Designing a nanobody against bacterial dihydrofolate reductase

The substrate cleft of bacterial dihydrofolate reductase poses a mixed chemical problem. Greasy walls surround an acidic side chain and exposed backbone groups, while the neighboring loops carry both positive and negative charges. A binder has to fit this surface and compensate the polar groups for the water it displaces.

The target sequence is: MVSIIVAVAENGVIGDKNTLLWHISEDLKHFKAVTTGHPVIMGRKTYESLGRPLPNRTNVVITRQQAEIAGCTVAHSLGEALALFPGDDEVFVIGGAQIYAQALPLADRFYLTRVFRAYEGDTHFPEWDEAQWRLLSSESFASGANYPYPFAFETYERRRN

The starting nanobody is: EVQLVESGGGVVQPGGSLRLSCAASGFTISDYFMAWYRQAAGIERELIASINARGTTEYVDSVKGRFTISRDNSENTMYLQMNSLRAEDTGLYYCARPLGYYSEGEYWGQGTLVTVSS

Backbone model:
């Protein structure tokens, strides 16, 4: 099972110059709870922004380079990365934009954190066809003492006929 | 080695002002998202102010209009100007550089104590 997990600003932005645009501690806990114990697949730029492998998960980095990355498995395409794991395992694609665009046609689930603020940034989440997806759950958070702006966790599954 | 060192805490009367400093080493502060957190006794740390690499600032409602986050890139230092201080602003103040997108862990300073009392 191929899953996408992403946080997206109101204007579609997901990143800027490999650095954080926002920090929502509840989203980080949500990401950890959803992905821990599962493989995570990312592009090289996303790995560089992490700075180190995510603990308690198999980290797969997609790169054209032949270099090894300590604590990670290197693959040279999304297809190669996915072939490393049995079809019953849930595998998470965690970015960046080019890898999300390749994964969207293949993904079975979509974990979307909506950030209800627009940000300037150089990287956007690819357009996706909402008609292909069914909303399974939504949990909303208002801004307040612990959160400077509203956000929501949404989970989608691909529609099957 | 990444290090963050806070300073500027102290005892102040209600309505007073303090300026906190966060000196960074091992990285260029203006390339990163940086934040101030506050911890009152018996409560978890809460994010109160942030500045991203583009210079966009955000504040929680309890400090908005009273606190100003800024940075001085020539000194590699982040600041929190705190005005119109209230008793409920008492606590430990930490600067942080959260690790990258969905990273577990953050770089923290040791904290600086602010006490607002009459």
């Amino acid at each position: 099972m191929v899953s996408i997990i992403v946080a997206v600003a109101e204007n579609g932005v997901i990143g800027d110059k490999n650095t954080l645009l926002w920090h929502i501690s509840e989203d980080l806990k949500h990401f950890k709870a959803v992905t821990t114990g599962h493989p995570v697949i990312m592009g090289r730029k996303t790995y560089e922004s992490l700075g180190r492998p995510l603990p308690n998960r198999t980290n797969v980095v997609i790169t054209r380079q032949q270099a090894e990355i300590a604590g990670c498995t290197v693959a040279h395409s999304l297809g190669e990365a996915l072939a490393l794991f049995p079809g019953d395992d849930e595998v998470f694609v965690i970015g960046g934009a080019q890898i999300y665009a390749q994964a969207l046609p293949l993904a079975d689930r979509f974990y979307l954190t909506r950030v209800f603020r627009a940000y300037e940034g150089d990287t956007h989440f690819p357009e996706w066809d909402e008609a292909q997806w069914r909303l399974l759950s939504s949990e909303s958070f208002a801004s307040g003492a612990n959160y400077p702006y509203p956000f929501a966790f949404e989970t989608y599954e691909r529609r099957r006929n | 080695e990444v290090q963050l060192v806070e300073s500027g805490g102290g005892v102040v009367q209600p309505g007073g002002s303090l300026r906190l400093s966060c000196a960074a080493s091992g990285f260029t502060i203006s390339d990163y998202f940086m934040a101030w957190y506050r911890q009152a006794a018996g409560i978890e740390r809460e994010l109160i102010a942030s500045i991203n690499a583009r210079g966009t600032t955000e504040y929680v409602d309890s400090v908005k209009g009273r606190f100003t986050i800024s940075r001085d890139n020539s000194e590699n230092t982040m600041y929190l100007q705190m005005n119109s201080l209230r008793a409920e602003d008492t606590g430990l103040y930490y600067c942080a550089r959260p690790l990258g997108y969905y990273s577990e862990g953050e770089y923290w300073g040791q904290g600086t104590l602010v006490t607002v009392s009459s």

Numbering runs sequentially along each chain, without an antibody numbering scheme. Every structure and binding effect here is a prediction model's presumably reasonable guess, and none has been measured.

At the start, the binder's third recognition loop, CDR3, reaches into the cleft with Tyr101 and Tyr102. Its Phe33, in CDR1, lies on the target loop from Leu20 to His23, while CDR2 meets target Asp16, Arg117 and Tyr119. Each mutant makes its swaps in the binder, beginning from the best design so far.

1. Changing tyrosine 32 to histidine and glutamate 104 to glutamine leaves the ranking about level, so the starting design stays. Tyr32 only grazes target Thr19, and histidine finds no steady partner. In CDR3, Gln104 still rests on target Pro55 but gives up glutamate's contact with Lys32 and salt bridge to Arg57, suggesting that this charge is dispensable here.

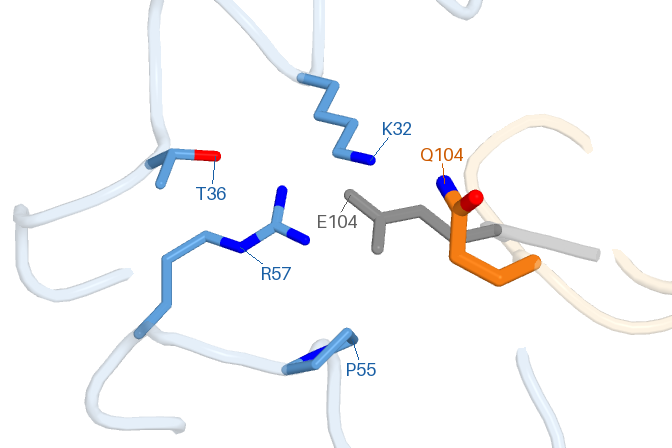
Glutamate 104 to glutamine, with the old side chain gray, the new one orange, and target Lys32, Pro55 and Arg57 blue. Throughout, dashed lines are the polar contacts of just the one model drawn; the discussion ignores those that don't recur across predictions.

2. With aspartate 31 to leucine and glutamate 58 to tyrosine, the mutant comes out far behind in the prediction. Asp31 scarcely meets the target, whereas Glu58 in CDR2 pairs with target Arg117 and hydrogen-bonds to Tyr119. A bulky neutral ring plausibly suits that spot poorly, but the model cannot place this mutant reliably, leaving the cause uncertain.

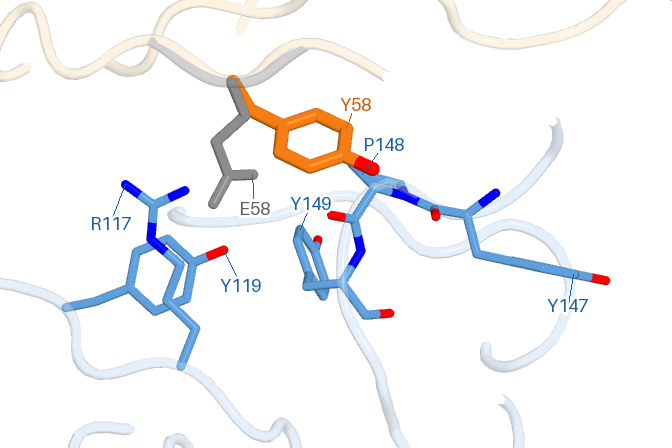
Glutamate 58 to tyrosine, laid onto the earlier design's pose, with target Arg117, Tyr119 and Tyr149.

3. Swapping glutamate 58 to aspartate and glycine 105 to leucine brings a predicted gain, and both swaps carry forward. The shorter acid keeps its bonds to target Arg117 and Tyr119 and now touches Pro148. It may draw CDR2 closer, since binder Thr56, Thr57 and Val60 gain contacts, although CDR3 loses two hydrogen bonds. Position 105 merely trades a faint contact with target Arg52 for one with His23, but its contribution cannot be separated.

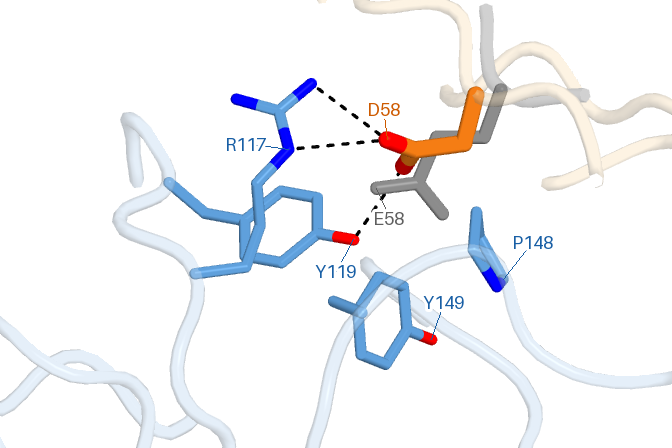
Glutamate 58 to aspartate, with target Arg117, Tyr119, Pro148 and Tyr149.

4. The mutant carrying phenylalanine 33 to isoleucine and threonine 56 to serine ranks far worse. Phe33 spans target Leu20, Leu21, Trp22 and His23, while isoleucine reaches only the last two. Ser56 exchanges packing against target Tyr119 for a hydrogen bond to Arg117. Both swaps reduce nonpolar coverage, which probably outweighs the added polar contacts.

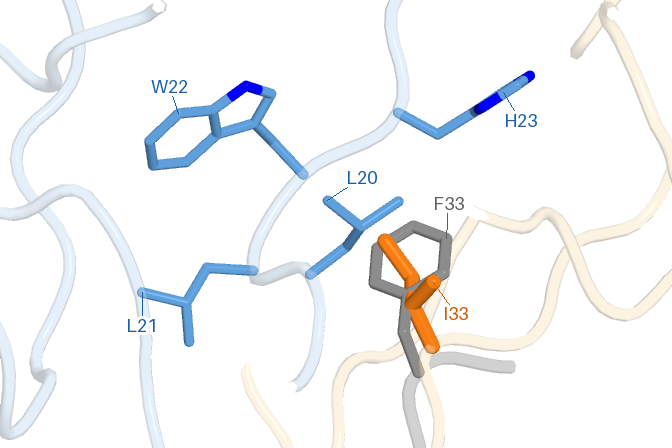
Phenylalanine 33 to isoleucine, with target Leu20 through His23.

5. Changing phenylalanine 33 to arginine and tyrosine 101 to lysine makes the nanobody far less likely to bind, by the model. No dependable arrangement of the complex emerges. In the best design so far, Phe33 covers its loop and Tyr101 lies among target Phe31, Thr46, Leu50 and Leu54. Burying positive charges in these largely greasy places is presumably costly.

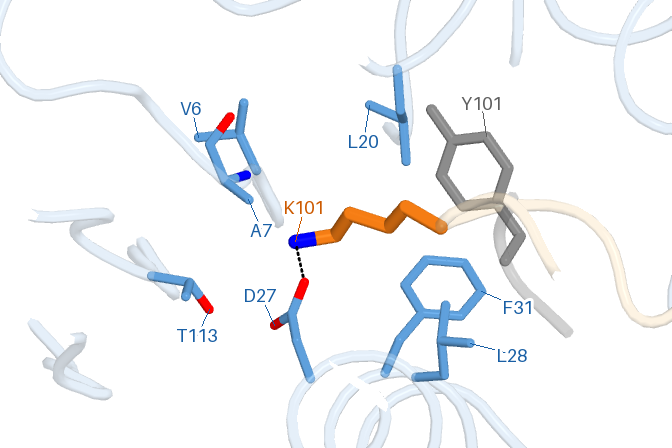
Tyrosine 101 to lysine, with target Ala7, Leu20, Asp27 and Phe31.

6. Together, phenylalanine 33 to histidine and proline 98 to serine give a predicted loss. The smaller, more polar ring keeps target Leu20 and Trp22 but loses Leu21 and His23. In CDR3, Ser98 only brushes the target His23 that proline rests against. Thinner packing on this loop is a likely explanation.

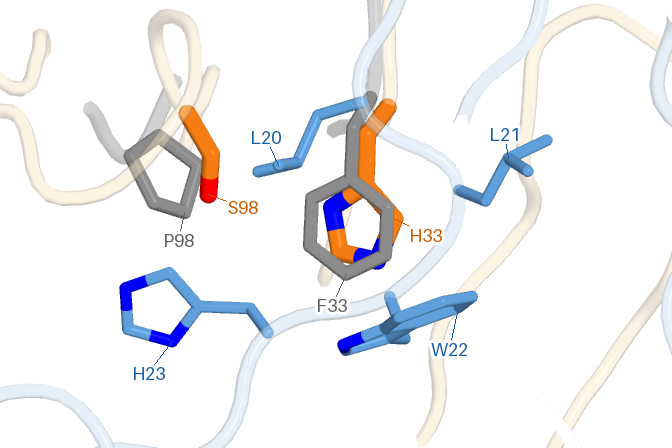
Phenylalanine 33 to histidine and proline 98 to serine, with target Leu20 through His23.

7. With aspartate 31 to serine and proline 98 to phenylalanine, the mutant comes out ahead in the prediction and becomes the best design so far. Neither position changes partners: 31 skims target Thr19 and 98 lies against His23. Nearby, binder Gly100 regains a backbone hydrogen bond to target Ser49, and binder Tyr101 shifts from target Phe31 and Leu50 toward Leu20. Replacing the rigid proline may let CDR3 settle differently.

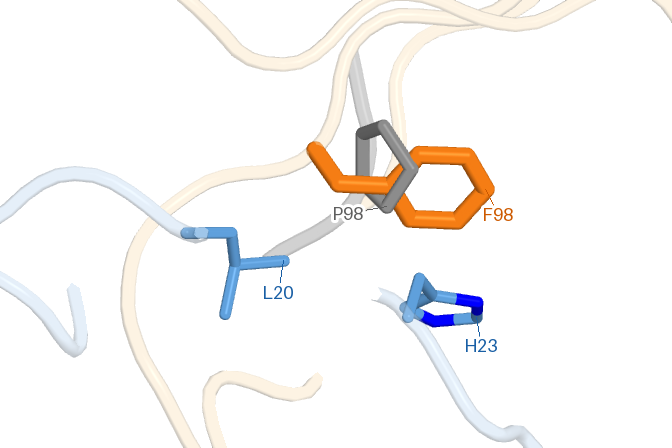
Proline 98 to phenylalanine, with target Leu20 and His23.

8. Swapping isoleucine 29 to phenylalanine and tyrosine 101 to glutamine is expected to enhance affinity, and both swaps are kept. Tyr101 hydrogen-bonds to the target backbone at Ile14 and Leu21. Glutamine gives up those bonds, stays against target Leu20 and hydrogen-bonds to Asp27, so its neutral amide seems a good partner for the recessed acid. Position 29 in CDR1 has no lasting target contact either way, though it could help indirectly.

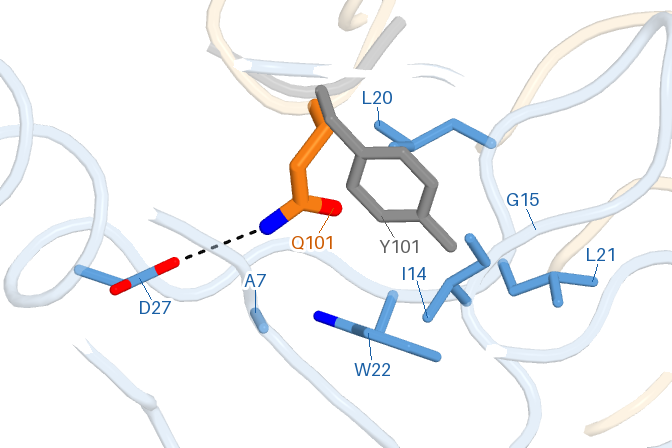
Tyrosine 101 to glutamine, with target Ile14, Leu20, Leu21 and Asp27.

9. Pairing phenylalanine 33 to arginine with threonine 56 to isoleucine produces a large predicted loss. The original residues cover the target's Leu20 loop and Tyr119, respectively, but the mutant's position is too uncertain to read new contacts. Arginine at 33 has now fared this way with different companion swaps, which casts suspicion on it.

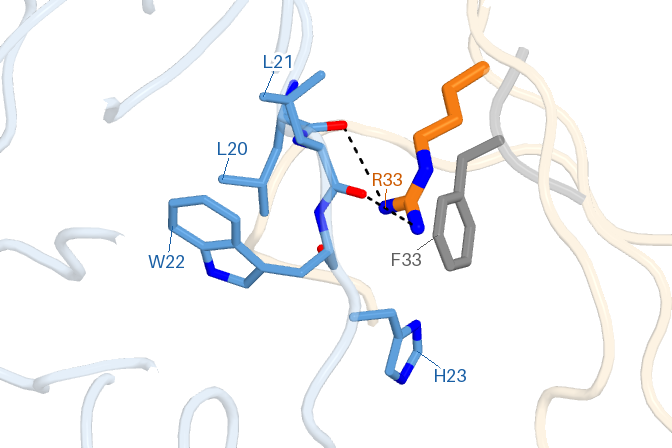
Phenylalanine 33 to arginine, with target Leu20 through His23.

10. After alanine 53 to serine and serine 103 to asparagine, the design ranks far worse. Ser53 in CDR2 keeps alanine's contact with target Thr19 and adds a hydrogen bond. Asn103 still bonds to the backbone of target Leu50 but no longer nestles against it, and binder Gln101 loses target Asp27. The larger side chain may displace CDR3.

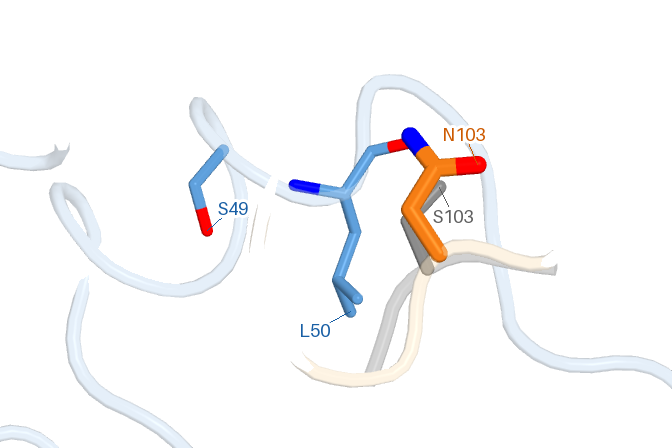
Serine 103 to asparagine, with target Ser49 and Leu50.

11. A mutant with phenylalanine 33 to proline and asparagine 52 to methionine is far less likely to bind, by the model. Proline lacks the broad ring that covers the target loop, and methionine cannot reproduce the side-chain hydrogen bonding of Asn52, which engages the backbone of target Leu21. Either could matter, but there is no trustworthy complex to inspect.

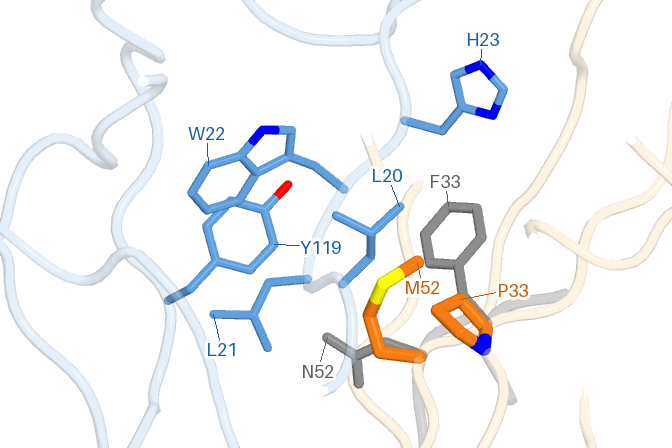
Phenylalanine 33 to proline and asparagine 52 to methionine, with target Leu20 through His23 and Tyr119.

12. Changing serine 103 to arginine and leucine 105 to isoleucine is expected to reduce affinity sharply. Arg103 retains the bond to target Leu50 but brings its positive charge beside target Arg52. Ile105 loses leucine's packing against target Gly51 and Arg52. Binder residues 100 to 102 each lose a hydrogen bond, suggesting that repulsion or crowding unsettles the loop.

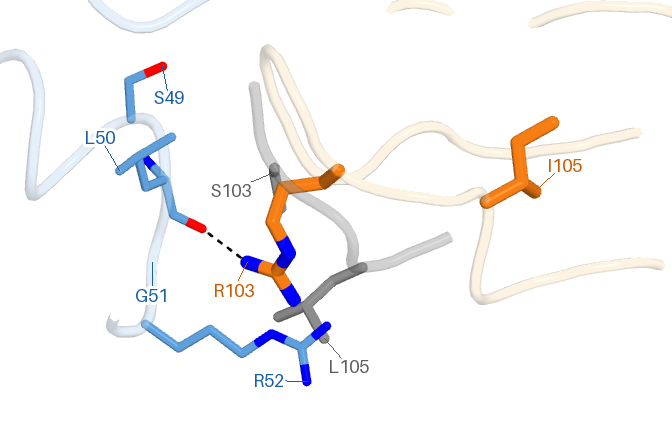
Serine 103 to arginine and leucine 105 to isoleucine, with target Ser49 through Arg52.

13. Arginine 54 to lysine, combined with glutamate 104 to tryptophan, comes out far behind in the prediction. Arg54 forms salt bridges with target Asp16 and Glu120, while lysine keeps only the first. Trp104 lies against target Leu28 and Lys32, abandoning glutamate's bridges to Arg52 and Arg57. Since neutral glutamine is tolerated at 104 in the first mutant, tryptophan's bulk or the swap at 54 may matter more than the missing charge.

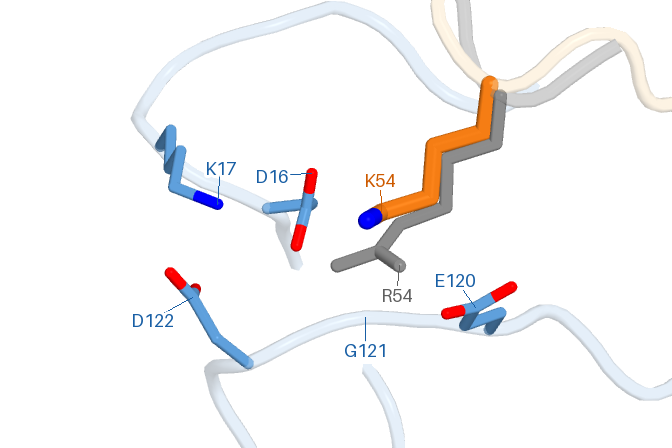
Arginine 54 to lysine, with target Asp16, Lys17 and Glu120.

14. Swapping serine 103 to glycine and glutamate 106 to aspartate brings a large predicted loss. Neither acid at 106 holds a target contact. Gly103 loses both the hydrogen bond and the packing at target Leu50, and its CDR3 neighbors lose bonds to target Asp27, Ala7 and Arg57. Serine may therefore help brace the loop.

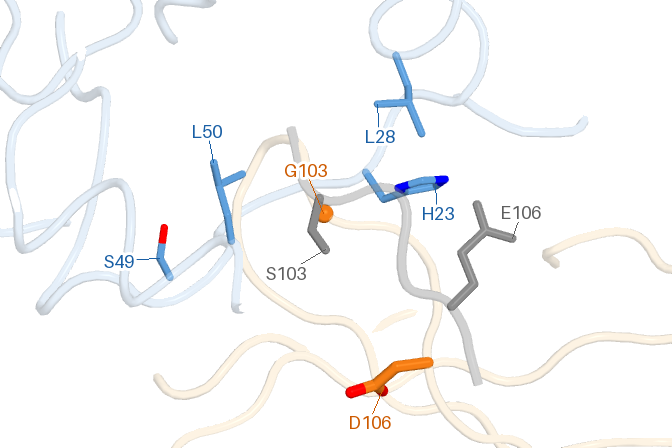
Serine 103 to glycine and glutamate 106 to aspartate, with target His23, Leu28, Ser49 and Leu50.

15. With phenylalanine 98 to tyrosine and glutamine 101 to valine, the mutant ranks far worse. Tyr98 keeps target His23 and adds Leu20. Val101 still touches target Leu20, but its side chain cannot hydrogen-bond to Asp27. Depriving that acid of a partner is a plausible cause, although tyrosine's effect is not isolated.

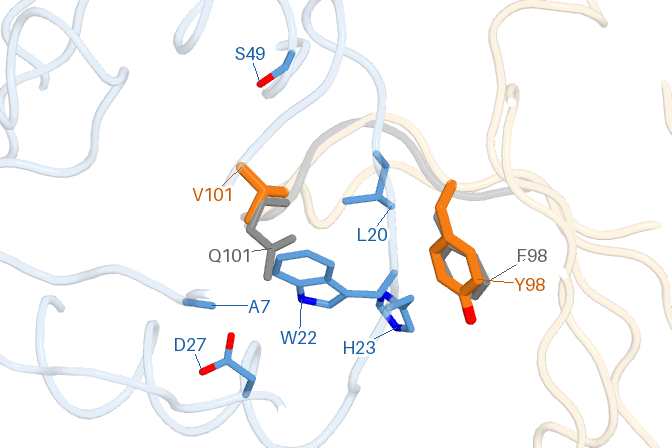
Glutamine 101 to valine and phenylalanine 98 to tyrosine, with target Leu20, His23 and Asp27.

The best design overall is mutant 8, which carries Phe29, Ser31, Asp58, Phe98, Gln101 and Leu105. It ranks far better than the start, and its interface is predicted with confidence.

Its sequence is: EVQLVESGGGVVQPGGSLRLSCAASGFTFSSYFMAWYRQAAGIERELIASINARGTTDYVDSVKGRFTISRDNSENTMYLQMNSLRAEDTGLYYCARFLGQYSELEYWGQGTLVTVSS

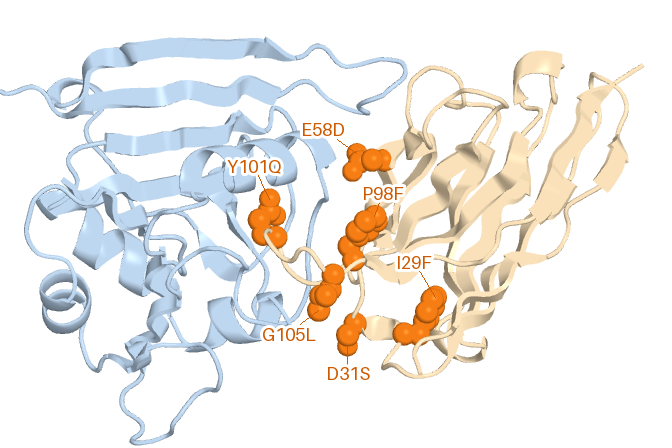
The whole final complex, with the target pale blue, the binder pale orange and side chains that differ from the start as orange spheres.

The predictions favor a binder that fills the cleft and grips the adjoining loops, though paired swaps make each position's role an inference. Over target Leu20 to His23, they favor phenylalanines at binder positions 33 and 98, with Asn52 bonding to the backbone. In CDR2 they favor complementary charges: Arg54 for target Asp16 and Glu120, and the short Asp58 for target Arg117.

Within CDR3, they favor a neutral hydrogen-bond donor at 101 for target Asp27, a small serine at 103 against target Leu50, and leucine at 105 beside target Arg52. Binder Tyr102 contacts target Ala7 and Phe31 but is untested, while 104 appears to accept glutamate or glutamine. The modelled results argue against replacing the ring at 33, putting bulky aromatics at 58 or 104, placing lysine or valine at 101, and either enlarging or removing the side chain at 103.